Designing a minibinder against a Reinekea PepSY domain

How does a helical protein grip a surface that is both charged and greasy? This site on a PepSY domain-containing protein from Reinekea consists of strands and loops where arginine and lysine lie among small and nonpolar residues. A binder must cover the oily parts while leaving the charges with water or a partner.

The target sequence is MSRMASMLLISALWLSAIPMANAAVHPCTKEALPLTSEKSVVKAIECIYQGRVAKVERKDGYYRLRVVTPDGRIRNVDVDPKTGQPLK

The 92-residue starting binder is SEEEREKMRKFKKIVRNIIEFLKEELENTKLSEESIEAYNELIKLAEDFLEGKMSAKEFIKELREMIEKNRDKIDAESLKFALERLEKVANA

Modelled complex:
């Protein structure tokens, strides 16, 4: 009842914590990764750049976005939907 | 006033960023002659503004009209969003 029961409880908590800590989320939007829709990719990039996405193009394995930032810069950004991050 | 000078400085910064974008678009080797002409007209307009040849209000009006006139030849949506940034600065 003593030490063996305590070690089993600790081990169970560690196993449970691993699955609950495993959900990867986008650091800006907090959406689950991978991003699965064009809208989610747009939201992720608008969050990162604090901007507006003017164009979206689905490529083979990534998205190409054109984003307008608050200072009026217009940038092309290639985005990996698995991470929701710019590829460069 | 100081506030008005700061607004003009921010406005001109955005205009210079727009010119940079327009010049980058001209580097695209797949542009039609009509698109090249449209982008050059936009650059000329923005440069004329920076040279003091028109007011910010007149520039916004001319830019909007030129974007609409050339919508099928340029990246009109990106330029409309940049125009919105100019309008926010002008109205702040």
């Amino acid at each position: 009842m003593s030490r063996m029961a305590s070690m089993l409880l600790i081990s169970a908590l560690w196993l449970s914590a691993i699955p609950m800590a495993n959900a990867a989320v986008h650091p800006c939007t907090k959406e689950a990764l991978p991003l699965t829709s064009e809208k989610s990719v747009v939201k992720a990039i608008e969050c990162i750049y604090q901007g507006r996405v003017a164009k979206v193009e689905r490529k083979d394995g990534y998205y190409r976005l054109r984003v307008v930032t608050p200072d009026g810069r217009i940038r092309n950004v290639d985005v990996d939907p698995k991470t929701g991050q710019p590829l460069k | 006033s100081e506030e008005e000078r700061e607004k003009m400085r921010k406005f001109k910064k955005i205009v210079r960023n727009i010119i940079e974008f327009l010049k980058e678009e001209l580097e695209n080797t797949k542009l039609s002659e009509e698109s090249i002409e449209a982008y050059n007209e936009l650059i000329k307009l923005a440069e004329d503004f920076l040279e003091g040849k028109m007011s910010a209000k007149e520039f916004i009006k001319e830019l909007r009209e030129m974007i609409e006139k050339n919508r099928d030849k340029i990246d009109a949506e990106s330029l409309k969003f940049a125009l919105e940034r100019l309008e926010k600065v002008a109205n702040a």

All structures and binding effects here are computed, and none is measured. Each round makes substitutions in the parent, the best design so far.

1. What happens with E25D and A82V? Binder E25 forms a salt bridge with target R66, while A82 grazes target V68, G72 and I74. Predicted affinity is much lower. D25 keeps the bridge and V82 still brushes V68 and G72, so the contacts offer little explanation.

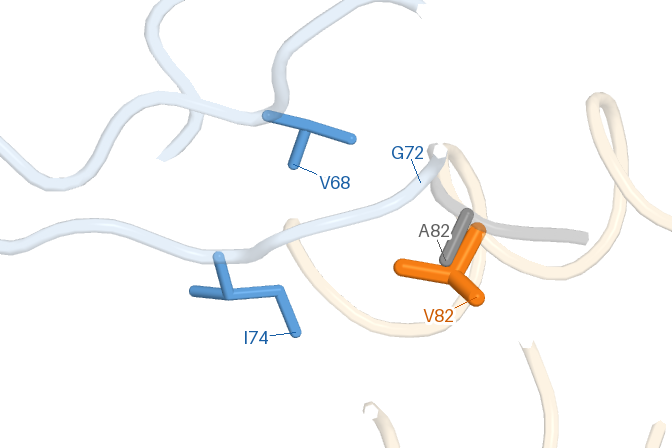
A82V near target V68, G72 and I74, with the old side chain gray, the new one orange and target residues blue, as in all close-ups. The close-ups each come from a single predicted structure, whose polar contacts are dashed; the discussion ignores those that don't recur across predictions.

2. How does the binder take E20Y, E25W and R85L? Its two glutamates pair with target R73 and R66, and R85 rests against target P70. The variant is far less likely to bind, by the model, which cannot place it reliably. Losing acidic partners for the arginines may contribute, but the three effects cannot be separated.

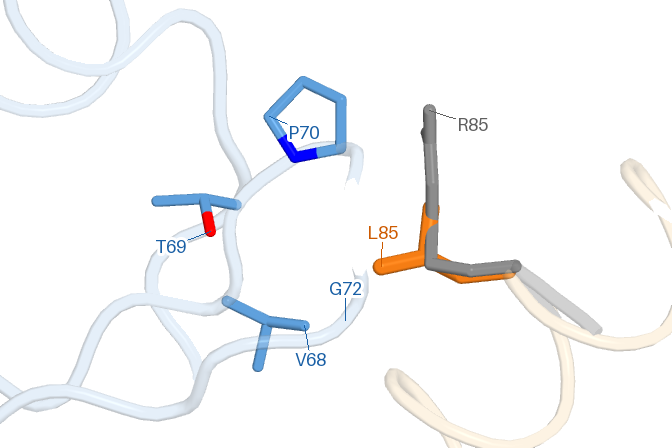
R85L with target V68, T69, P70 and G72, the variant overlaid on the parent's pose.

3. What about E20F and E25K, at the same two salt bridges, with A82R at the alanine beside target V68, G72 and I74? The predicted effect is strongly negative. The binder sits differently, and none of the new residues keeps hold of the target. Added positive charge plausibly clashes with this arginine-rich face.

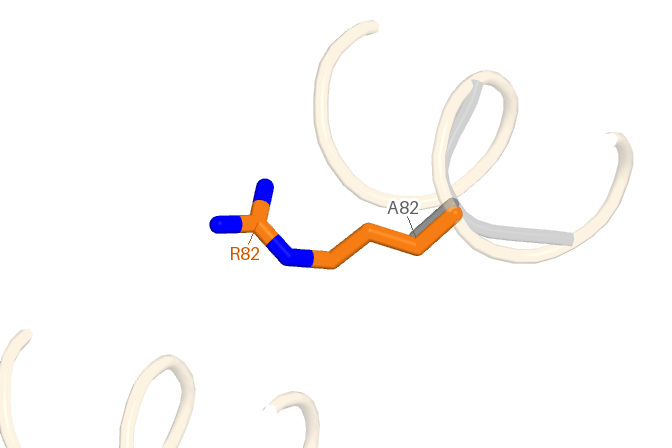
A82R with the parent overlaid on the new pose, where no target residue is near enough to draw.

4. Do E20D, D75T and L79I alter the picture? Binder E20 pairs with target R73, the loop residue D75 pairs with target R66, and L79 has no lasting target contact. The variant underperforms badly in silico, and its placement is uncertain. Shortening one acid and removing another may undo charge pairing, though L79I could also disturb the binder's own packing.

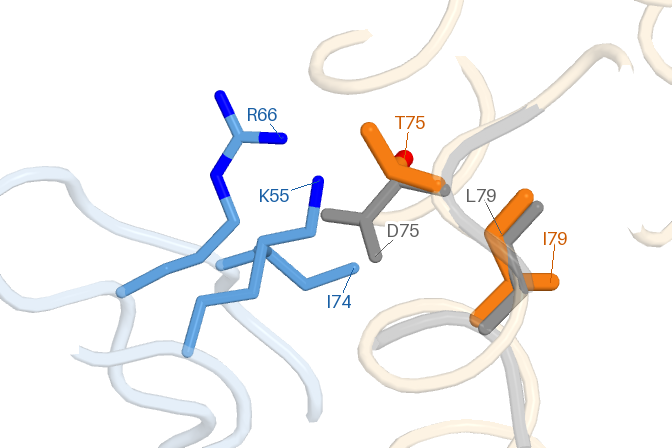
D75T and L79I with target K55, R66 and I74, the variant overlaid on the parent's pose.

5. What follows from F21A and F81N? Binder F21 lies against target R66 and I74, and F81 covers target R52, V53, A54 and V68. The pair is predicted to weaken binding greatly, and no trustworthy complex emerges. Much nonpolar surface goes at once, and asparagine is probably a poor cover for valine and alanine, but this round cannot divide the cost.

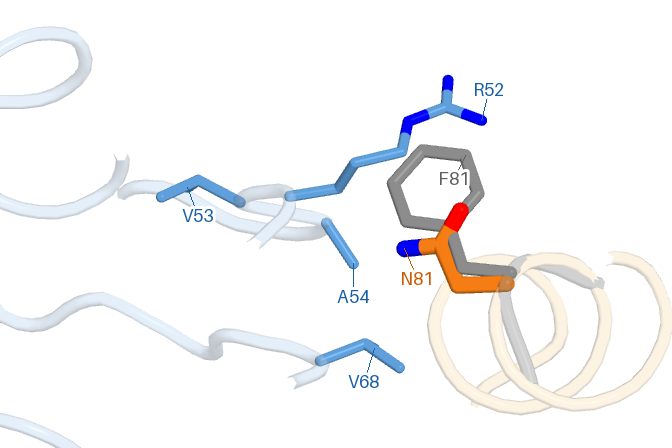
F81N with target R52, V53, A54 and V68, the variant overlaid on the parent's pose.

6. Where do L79I and A82K lead? Binder L79 stays off the target, and A82 only skims target V68, G72 and I74. By the model, binding becomes much less likely, with no dependable docking. Every larger residue tried at binder position 82 has accompanied a steep drop, which hints at limited room, although none was tried alone.

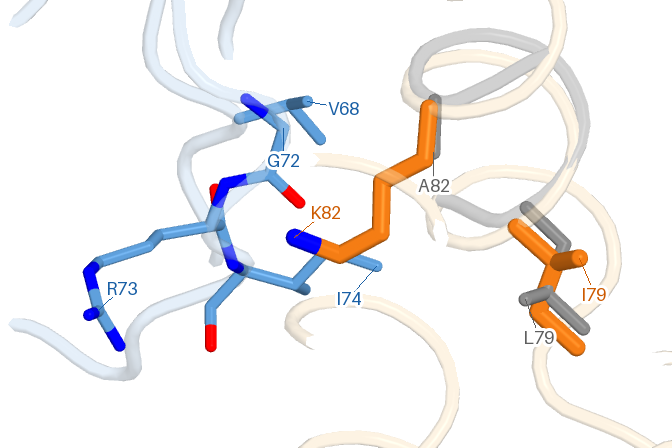
A82K and L79I with target V68, G72, R73 and I74, the variant overlaid on the parent's pose.

7. How do K13R and D75T fare together? Binder K13 sits near the like charge of target R73, and D75 pairs with target R66. Predicted affinity is far lower, and the binder's position is unresolved. Since K13R preserves charge and D75T also appeared in round 4, the missing aspartate is the likelier cause.

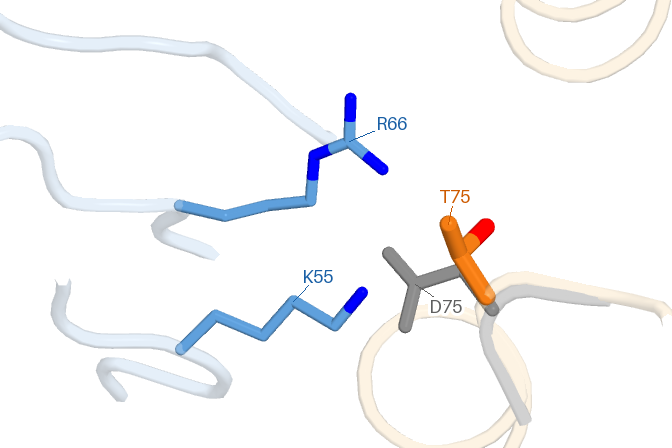
D75T with target K55 and R66, the variant overlaid on the parent's pose.

8. What does R85N do by itself? The old arginine, on the binder's helix 4, leans on target P70. The variant outperforms the parent in silico and takes its place. N85 still meets P70 and adds a hydrogen bond to the backbone of target T69, while binder N17 now touches target G72. A short, neutral side chain may suit the edge of this positive face better than a long cation.

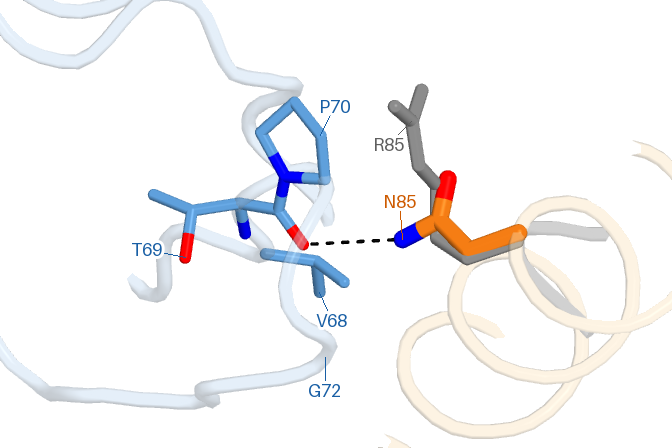
R85N with target V68, T69, P70 and G72.

9. What comes of K13R, I18V and F21A, all on helix 1? Binder K13 and I18 lightly touch target D71 and G72, respectively, and F21 lies against target R66 and I74. The predicted effect is positive, so all three carry forward. R13 and V18 keep their light contacts, and A21 retains I74 but lets go of R66. Smaller side chains may let the helix settle more comfortably, though no substitution can claim the gain alone. The ring at 21 appears dispensable here, which shifts suspicion in round 5 toward F81N.

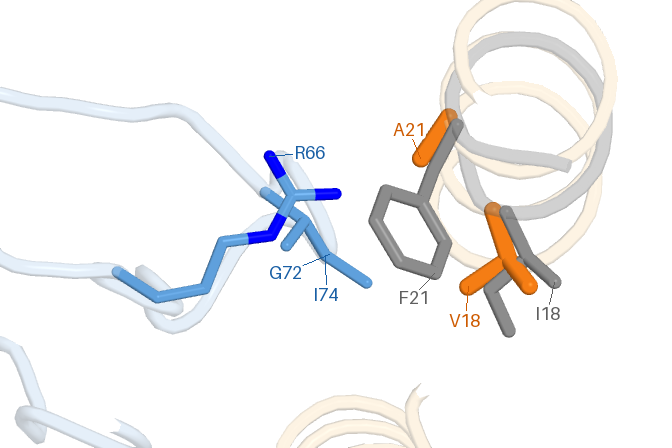
F21A and I18V with target R66, G72 and I74.

10. How does the new parent respond to F81I and N85R? Binder F81 covers target R52, A54 and V68, while N85 bonds to the backbone of target T69 and touches P70. The pair is predicted to weaken binding. I81 covers the same residues, and R85 hydrogen-bonds to the backbone of target V68 and T69 and lies against T69 and P70, but binder N17 loses target G72. Those bonds may not repay the restored positive charge.

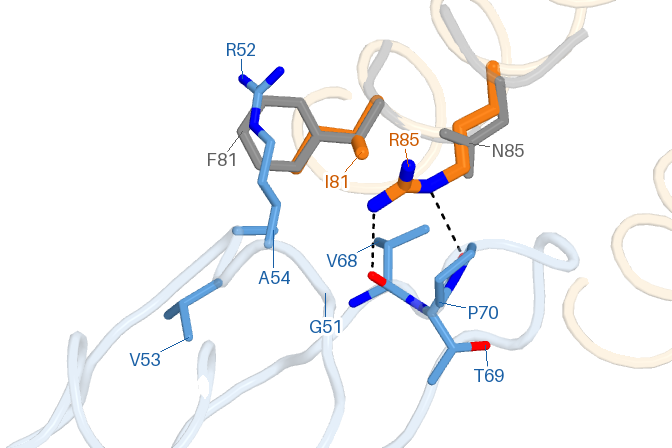
N85R and F81I with target G51 to A54 and V68 to P70.

11. What does F81I do alone, replacing the ring over target R52, A54 and V68? Predicted affinity is essentially unchanged, and the parent stays. Isoleucine reaches the same residues, so the patch seems to need nonpolar bulk without requiring a ring. This also points to N85R as the liability in round 10.

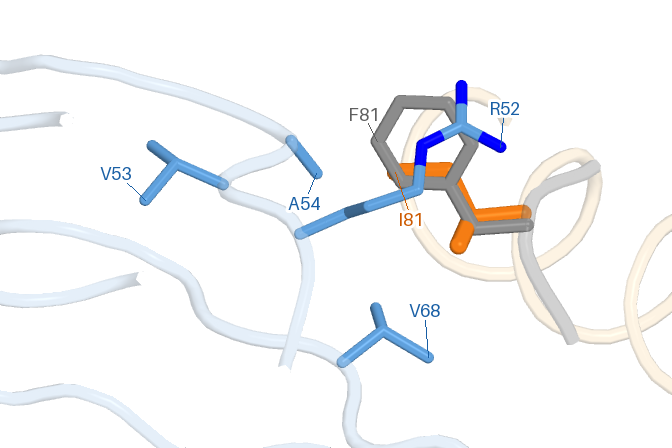
F81I with target R52, V53, A54 and V68.

12. And what if F81I, over that same patch, comes with N85Y, replacing the asparagine that bonds to target T69 and touches P70? The variant is more likely to bind, by the model, and becomes the parent with both substitutions. I81 keeps its contacts, while Y85 gives up the hydrogen bond and spreads across target V68, T69 and P70. Because F81I alone was neutral, the gain probably belongs to tyrosine, whose broad, uncharged ring suits valine and proline.

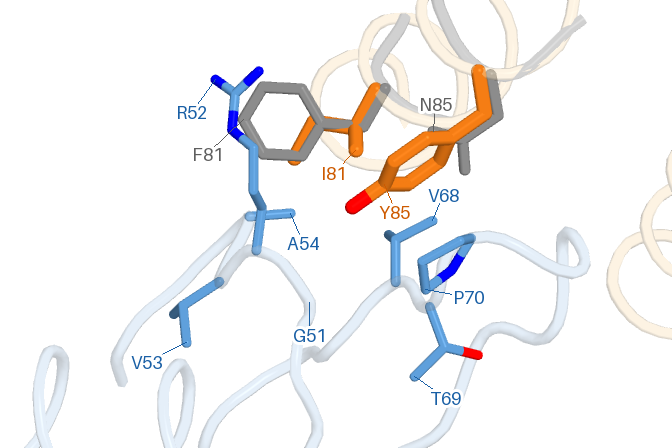
N85Y and F81I with target G51 to A54 and V68 to P70.

13. What is the effect of E25A and I81V? Binder E25 pairs with target R66, and I81 covers target R52, A54 and V68. The variant underperforms in silico. A25 no longer engages the target, and both V81 and binder E77 lose target A54. Binder Y85 gains hydrogen bonds to the backbone of target R52 and V68, apparently too little to offset the lost salt bridge, the thinner packing, or both.

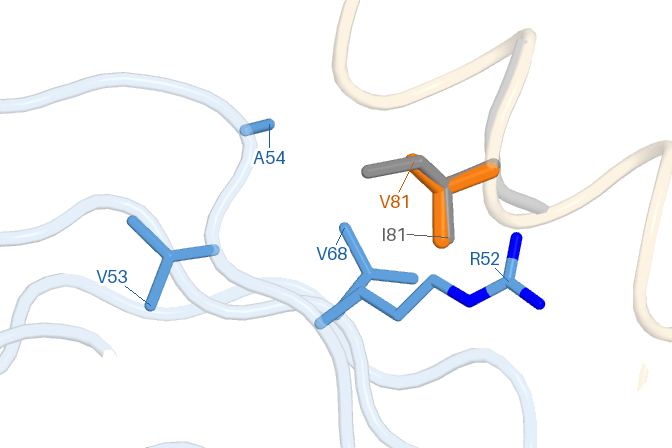
I81V with target R52, V53, A54 and V68.

14. Do A46G, E77K and E84D matter? Binder A46, on helix 2, makes no regular target contact, E77 rests against target A54, and E84 pairs with target R52. The predicted effect is negligible, and the parent is kept. G46 stays clear, K77 still meets A54, and D84 preserves the salt bridge. Position 77 probably makes its contact through the side chain's carbon stem, whatever the charge at its tip.

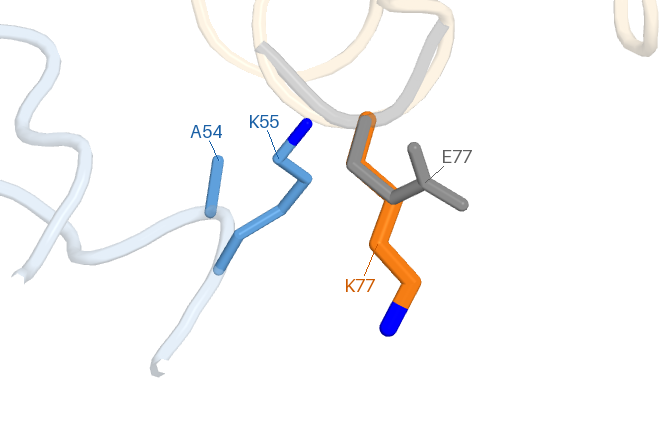
E77K with target A54 and K55.

15. How about A21E and E77R, where binder A21 touches target I74 and E77 touches target A54? The variant performs about as well as the parent in silico and is not adopted. R77 retains A54. E21 lies against target R73 and I74 and forms a salt bridge with R73, as binder E20 now does too. Binder Y85 bonds to the backbone of target R52, while N17 loses target G72. The new charge pairs may only repay the cost of displacing water.

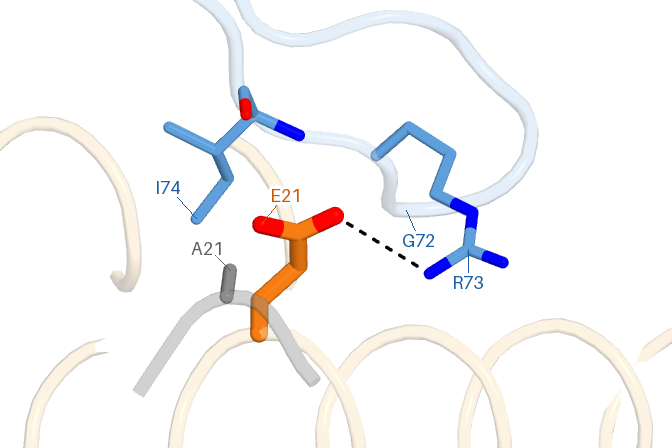
A21E with target G72, R73 and I74.

16. What results from N17T, E77M and Y85N? Binder N17 hydrogen-bonds to the backbone of target D71 and touches G72 and R73, E77 meets target A54, and Y85 covers target V68, T69 and P70. Together they are predicted to weaken binding sharply. T17 contacts D71, G72 and R73 without the hydrogen bond, M77 keeps A54, and N85 holds only a backbone bond to T69. Undoing round 12's ring probably costs something, and the lost bond at 17 may add to it.

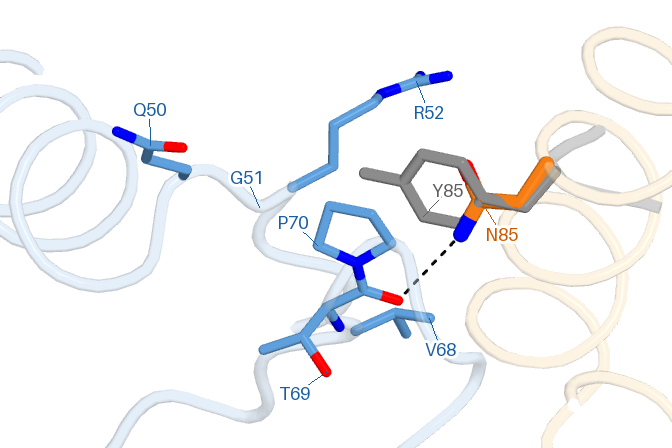
Y85N with target Q50, G51, R52, V68, T69 and P70.

The best design comes from round 12. It carries K13R, I18V, F21A, F81I and R85Y, has a confidently modelled interface, and far outperforms the start in silico.

Its sequence is SEEEREKMRKFKRIVRNVIEALKEELENTKLSEESIEAYNELIKLAEDFLEGKMSAKEFIKELREMIEKNRDKIDAESLKIALEYLEKVANA

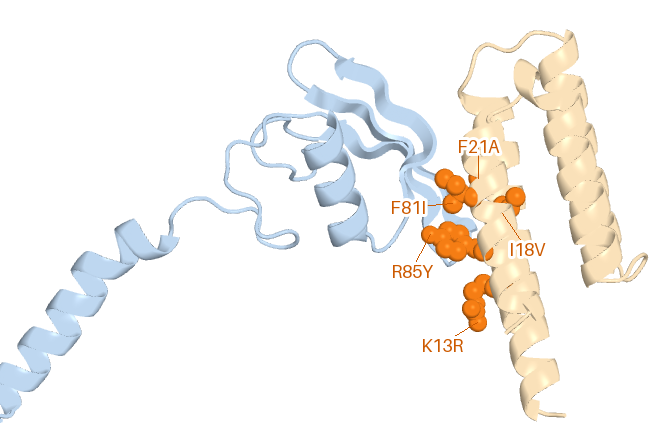
The final complex, with the target pale blue, the binder pale orange and side chains that differ from the start as orange spheres.

For this target, the predictions favor nonpolar cover from helix 4: isoleucine or phenylalanine at binder position 81 over target R52, A54 and V68, and tyrosine at 85 over target V68, T69 and P70. Binder A21 and S78 meet target I74, while I14 and N17 hold the turn around target D71, the asparagine through a backbone hydrogen bond. Acids answer the positive charges, with binder E25 facing target R66, D75 facing K55 and R66, and glutamate or aspartate at 84 facing R52. Binder position 77 appears to tolerate either charge.

The predictions disfavor arginine at binder position 85. On weaker evidence, from combined substitutions, they also argue against enlarging A82, putting a small or polar residue at 81, and replacing N17, E25 or D75.